Q: The target is the alkaline phosphatase synthesis transcriptional regulatory protein PhoP: MTENSKSILVIDDEDDVCQIVKARFESLGYKVLTANEGVEGFRKIETSKPDVVLVDVRIPQGEDGLTFLRRLRSYRHDDIALQTRIRKTPVIILTGVGATMRSLFELEGISDYIEKPFDLVNLQTKVEQVLQSS

The starting nanobody, numbered sequentially, is: QVQLVETGGGLVQAGGSLRLSCAASGNGYRTIATGWYRQAPGKQRELVAAITSDGSPLYADSVQGRFTISRDNAKNAVYLQMNSLTPEDTAVYFCNAFVFPRSRDRDDYEYWGQGTQVTVSS

A model of the two together, with the target as the first chain:
């Protein structure tokens, strides 16, 4: 079994999505955290500093994925190294909203934009590509 | 439902300016982003500029420094000030809104105006 120190955070209000993604990546040796809304997800970024974040655009309660990403990219902290690390967190958008929002997310700096429904093998490939580049 | 109506397009000489307006109507939706896309003949629609829910602007690289997007919340309107226009800016400009959905129906997420022609002559 390959030891894997990389961590993944999944932010999606659909718990079934979170659990399917979690089960897949934990079986591969990754640490996986989940959150069902943006406020909780952001707090977990601050405390756990995941190597990649998968976030859904649609969260009916709380903060949408674009607002979340903009807040992440504008994160402020007195420790400049920490501020930079948080601001540069790799983000993959995982969404059912279609392709037209991709350009908005790309301006904020994303690693990938994946439409639901997704193939777990394709998701794994894209997540691992992001983790290899970091 | 959100309805978007664009105005302000037209013919202008290179180096000139135009201001586009987009009036939105409808109630009960929280906007994720409102902005402008454009489509030149034979090309794909591309993002020009947007204002996100926090009021901050976003610009495509090709228009950065030349175009300014702004919002008037009292009038529920978004404006695109286009300066230093070149023939490459010739396109149909579409106002667009992405809204926070009340349902998971895809038609509740994005709305488009009919477009306004901008033509920049050399």
């Amino acid at each position: 079994m390959t030891e894997n120190s990389k961590s993944i955070l999944v932010i999606d209000d659909e718990d079934d999505v979170c659990q399917i993604v979690k089960a897949r990546f934990e079986s591969l040796g990754y640490k996986v955290l989940t959150a069902n809304e943006g406020v909780e997800g952001f707090r977990k970024i601050e405390t756990s500093k995941p190597d990649v974040v998968l976030v859904d655009v649609r969260i009916p309660q709380g903060e949408d994925g674009l607002t979340f990403l903009r807040r992440l990219r504008s994160y402020r902290h007195d420790d400049i190294a920490l501020q930079t690390r948080i601001r540069k967190t790799p983000v993959i958008i995982l969404t059912g909203v279609g392709a037209t929002m991709r350009s908005l997310f790309e301006l904020e700096g994303i690693s990938d934009y994946i439409e639901k429904p997704f193939d777990l093998v394709n998701l794994q490939t894209k997540v691992e590509q992001v983790l290899q580049s970091s | 439902q959100v309805q978007l109506v664009e105005t302000g397009g037209g013919l202008v000489q290179a180096g000139g300016s135009l201001r586009l307006s987009c009036a939105a109507s409808g109630n009960g939706y929280r906007t994720i982003a409102t902005g402008w896309y454009r489509q030149a003949p034979g090309k794909q629609r591309e993002l020009v500029a947007a204002i996100t829910s926090d009021g901050s602007p976003l610009y495509a690289d090709s228009v950065q420094g030349r175009f300014t997007i702004s919002r008037d919340n009292a009038k529920n309107a978004v404006y695109l000030q286009m300066n230093s226009l070149t023939p490459e800016d010739t396109a149909v400009y579409f106002c667009n809104a992405f809204v926070f959905p009340r349902s998971r129906d895809r038609d509740d997420y994005e709305y488009w105006g009919q477009g306004t022609q901008v033509t920049v002559s050399s």

A: Every structure and effect here comes from comparing computed models, not from measurement.

Q: What does S to H at position 56, in CDR2, do?

A: It is predicted to be beneficial. Serine already hydrogen-bonds to the target's R70; histidine keeps that bond and also rests against the arginine, probably adding useful contact area. This variant becomes the parent sequence.

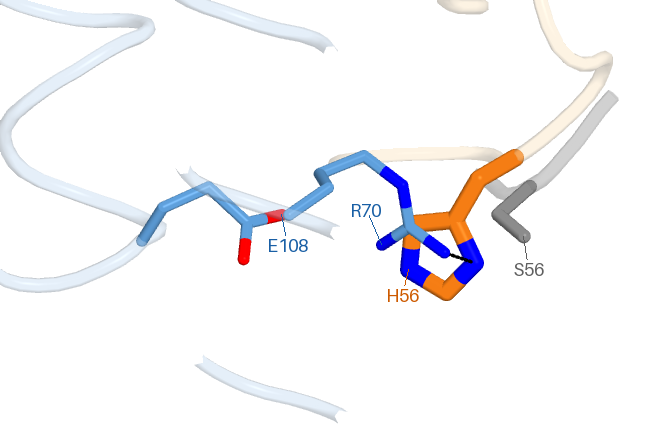
S to H at position 56 near target R70 and E108, with old side chains gray, new ones orange and target residues blue. Here and below, any dashes link polar atoms that lie close in one sampled model; the text follows the consensus of the predictions, so the two can differ.

Q: And T to I at position 52, also in CDR2?

A: The swap is computed to be neutral, so the parent sequence stays. Both side chains lie against target L66 and R70, suggesting that threonine's hydroxyl is dispensable.

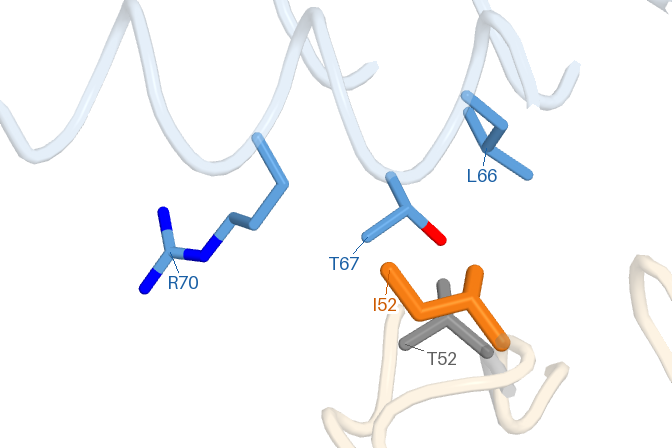
T to I at position 52, with target L66, T67 and R70.

Q: What about T to V at 31 in CDR1, with F to R at 100 and R to L at 102 in CDR3?

A: Together they are predicted to be deleterious, and are dropped. Position 100 trades contact with target R58 for a hydrogen bond to target P60's backbone, perhaps because the arginines repel. Position 102 loses a faint contact with R58, while 31 has no lasting contact either way.

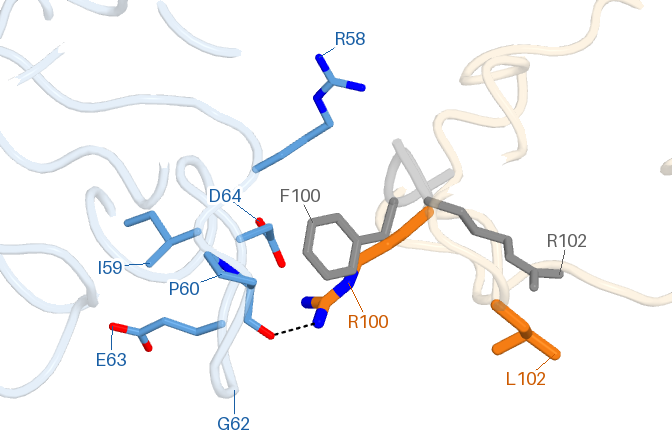
F to R at 100 and R to L at 102, near target R58, I59 and P60.

Q: Suppose T goes to L at 52, H back to S at 56, and Y to G at 109?

A: That is computed to be strongly unfavorable, and no reliable binding arrangement emerges. Glycine removes the CDR3 tyrosine that touches target V97 and hydrogen-bonds to its backbone, while serine forfeits histidine's extra contact with R70. The damage cannot be assigned to one swap.

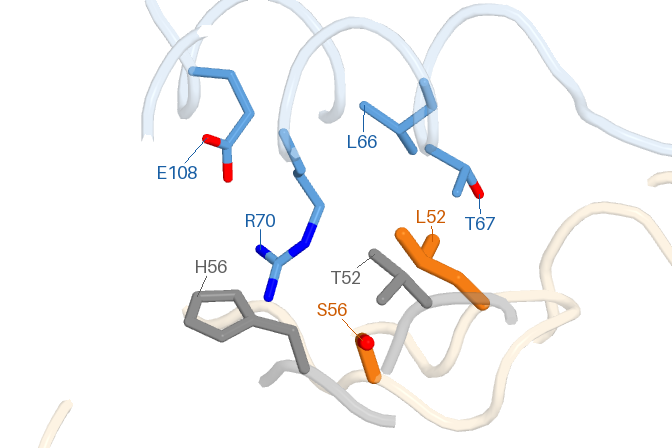
T to L at 52 and H to S at 56, near target L66 and R70.

Q: How does R to G at position 104, in CDR3, fare?

A: It is predicted to be highly deleterious, again leaving the docking uncertain. The arginine forms a salt bridge with target E14, despite sitting near the positive R58. Glycine removes that bridge and may also loosen the loop.

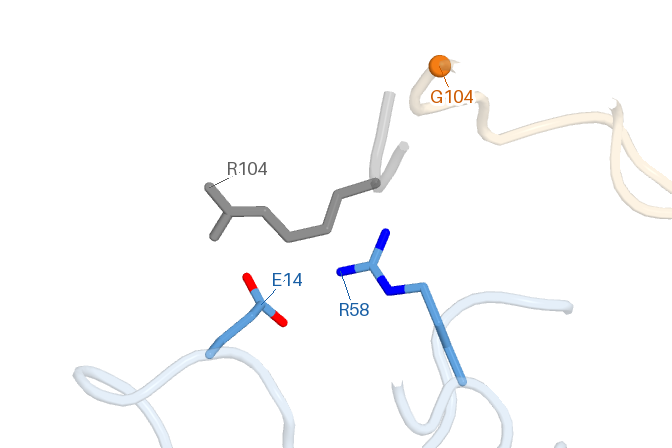
R to G at position 104, overlaid on the parent's pose, with target E14 and R58.

Q: And D to E at position 108, in the same loop?

A: The prediction is neutral. Neither acid makes lasting contact with the target, and the parent sequence is unchanged.

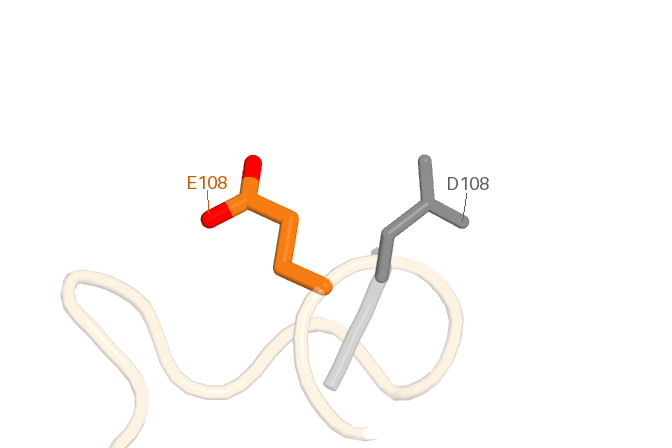
D to E at position 108, with no target residue close enough to show.

Q: What if that swap joins F to I at 100 and Y to E at 109?

A: This combination is computed to be favorable and becomes the parent sequence. Binder E108 now nestles against target V57, T95 and V97, hydrogen-bonding to T95 and the G96 backbone despite the nearby negative D56. I100 retains contact with target R58, while E109 only grazes V97, losing tyrosine's hydrogen bond. Since E108 alone is neutral, its companions may reshape the loop to bring it within reach.

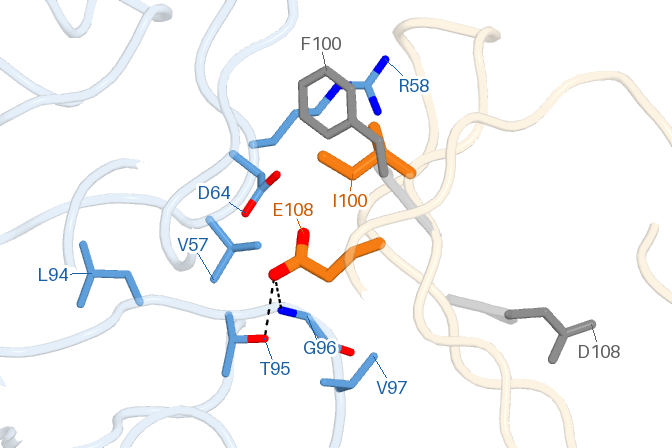
D to E at 108 and F to I at 100, with the old binder overlaid on the new pose, near target V57, R58, T95 and V97.

Q: What happens with S to N at position 53, in CDR2?

A: A strongly deleterious effect is predicted. Serine hydrogen-bonds to target T67, whereas asparagine finds no steady partner. The spot seems to suit a small hydroxyl better than a longer amide.

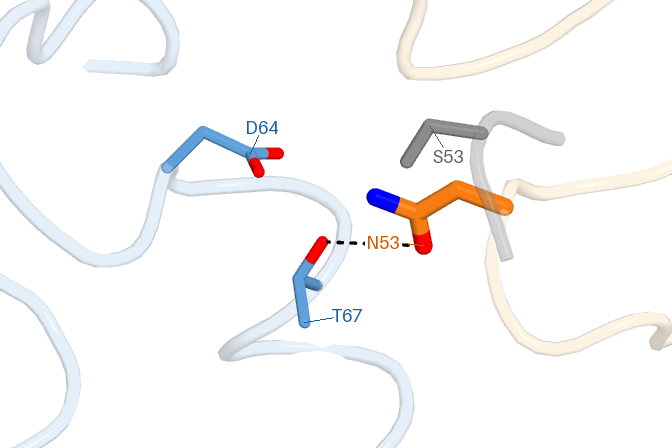
S to N at position 53, with target D64 and T67.

Q: How about I to R at 100, E to L at 108 and E to H at 110?

A: The set is computed to be very unfavorable. R100 leaves target R58 to hydrogen-bond with I59's backbone. L108 touches target V57 and R58 but cannot reproduce glutamate's hydrogen bonds. H110 reaches target T100 and M101, losing V97 and a bond to G98's backbone. Those lost polar contacts plausibly contribute.

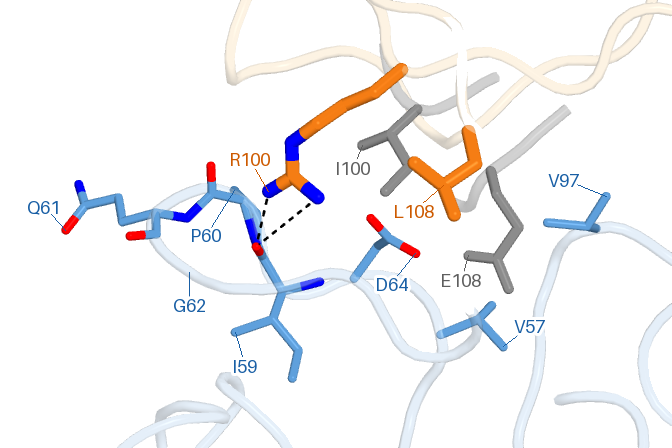
E to L at 108 and I to R at 100, near target V57, I59 and V97.

Q: And I to T at 32, F to L at 98 and R to K at 102?

A: These are predicted to be markedly deleterious. In CDR1, T32 keeps isoleucine's contacts with target D64 and L66 and adds a hydrogen bond to D64. In CDR3, L98 retains target V97, M101 and F105 but loses L104, so it may underfill this hydrophobic patch. Position 102 still only brushes R58.

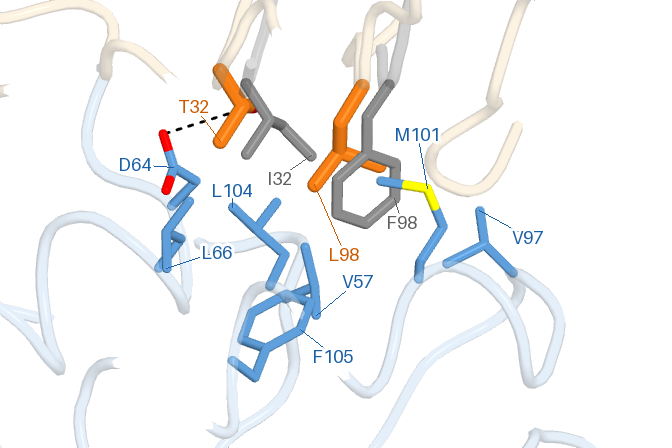
F to L at 98 and I to T at 32, near target D64, L66, M101 and L104.

Q: What does T to Q at position 52 do?

A: It is computed to be highly unfavorable. Threonine only skims target L66 and R70 in this parent. Glutamine presses on L66 and hydrogen-bonds to R70, but binder H56 loses its own bond to R70. The longer side chain may compete with its neighbor.

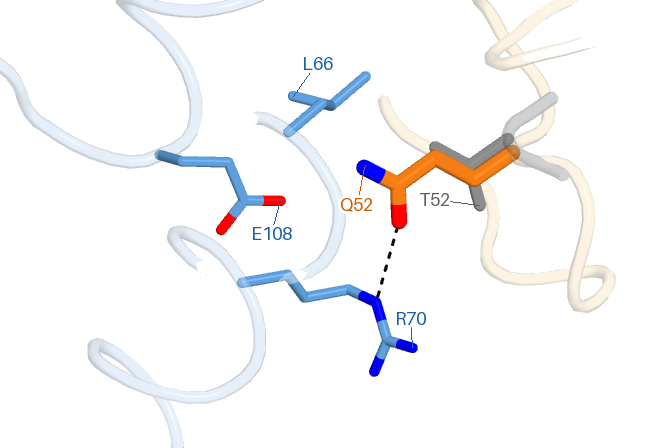
T to Q at position 52, with target L66, R70 and E108.

Q: What about I to L at 32, D to E at 54 and D to G at 107?

A: The predicted effect is severely deleterious. L32 preserves isoleucine's contacts, but E54 loses the salt bridge to target R70 and merely grazes T67. G107 gives up both target G96 and a salt bridge to K116. The broken charge pairs are likely culprits, though neither is isolated.

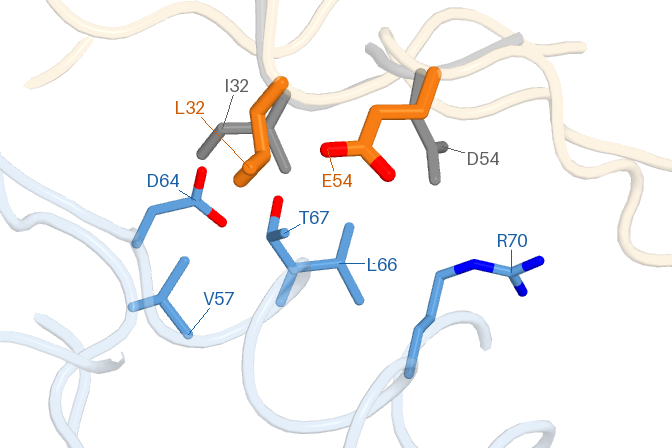
I to L at 32 and D to E at 54, near target L66, T67 and R70.

Q: And Y to N at 59, F to Y at 98 and E to D at 109?

A: This variant is computed to be strongly unfavorable. Y98 hydrogen-bonds to target T100's backbone but loses L104 and F105, so its hydroxyl may draw the ring off that patch. D109 contacts target V97 more firmly, while position 59, in CDR2, stays marginal against target L107.

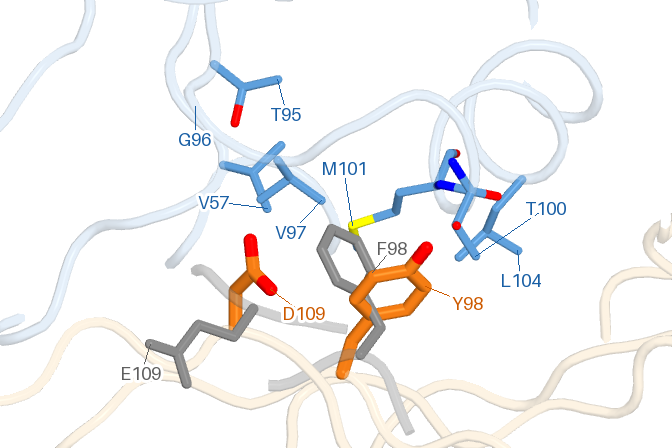
F to Y at 98 and E to D at 109, near target V97, T100 and L104.

Q: Suppose R goes to I at 30, S to G at 103 and E to I at 108?

A: They are predicted to be very deleterious, and the binder shifts position. In CDR1, I30 loses arginine's hydrogen bonds to the backbone of target I59 and G62. G103 loses a backbone-mediated bond to target R58. I108 abandons target T95 and G96 for M101. Losing these anchors could explain the shift.

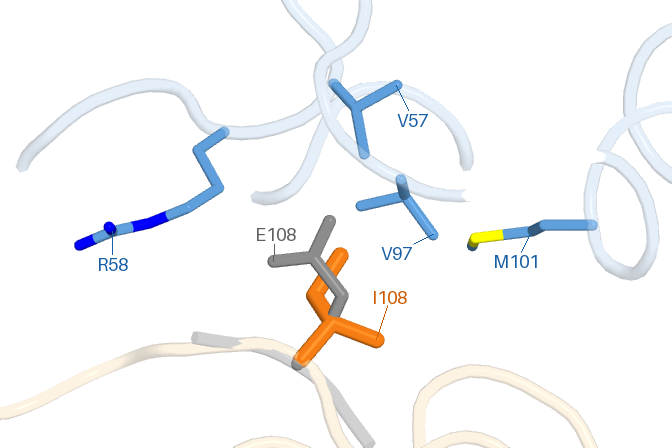
E to I at 108, with the old binder overlaid on the new pose, near target V57, V97 and M101.

Q: How does L to W at position 58, in CDR2, fare?

A: It is computed to be highly unfavorable. Leucine lightly touches target L104, L107 and E108. Tryptophan settles against L107, but binder F98 loses target L104 and binder Y37 loses M101. The bulky ring may nudge the hydrophobic surfaces apart.

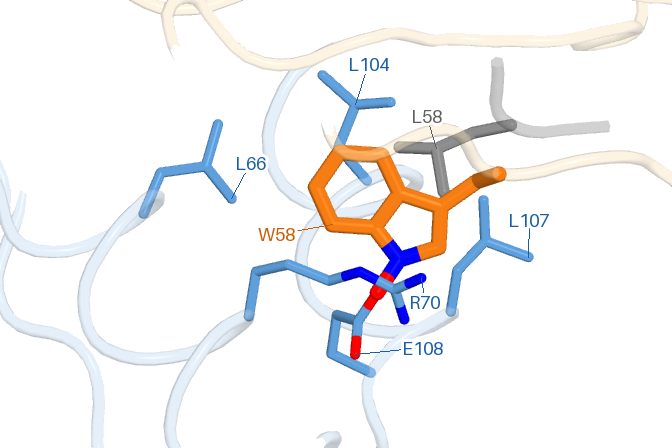
L to W at position 58, with target L104, L107 and E108.

Q: Which design is best overall?

A: The one carrying H56, I100, E108 and E109, predicted to be far more favorable than the start, with a confidently modelled interface: QVQLVETGGGLVQAGGSLRLSCAASGNGYRTIATGWYRQAPGKQRELVAAITSDGHPLYADSVQGRFTISRDNAKNAVYLQMNSLTPEDTAVYFCNAFVIPRSRDRDEEEYWGQGTQVTVSS

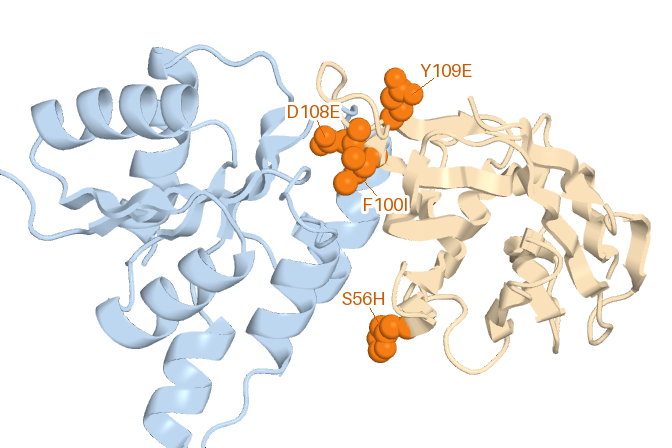
The final complex, target pale blue and binder pale orange, with changed side chains as orange spheres.

Q: What does this target want from a binder?

A: The predictions favor hydrophobic cover for the target's V97, M101, L104 and F105, centered on binder F98 and flanked by framework Y37, L47 and W112. Around target T67 and R70, they favor serine at 53, aspartate at 54, histidine at 56 and a compact, branched residue at 52.

Binder R30, E108 and E110 supply hydrogen bonds to target backbone, D107 pairs with target K116, and a nonpolar residue at 100 meets target R58, though the evidence for these comes from combined swaps. Binder R104 matters in the earlier parent but lacks steady contact in the final model.

The predictions disfavor asparagine at 53, glutamine at 52, tryptophan at 58 and, less certainly, arginine at 100 or hydrophobic residues at 108. A new contact often accompanies a worse prediction when established ones are lost.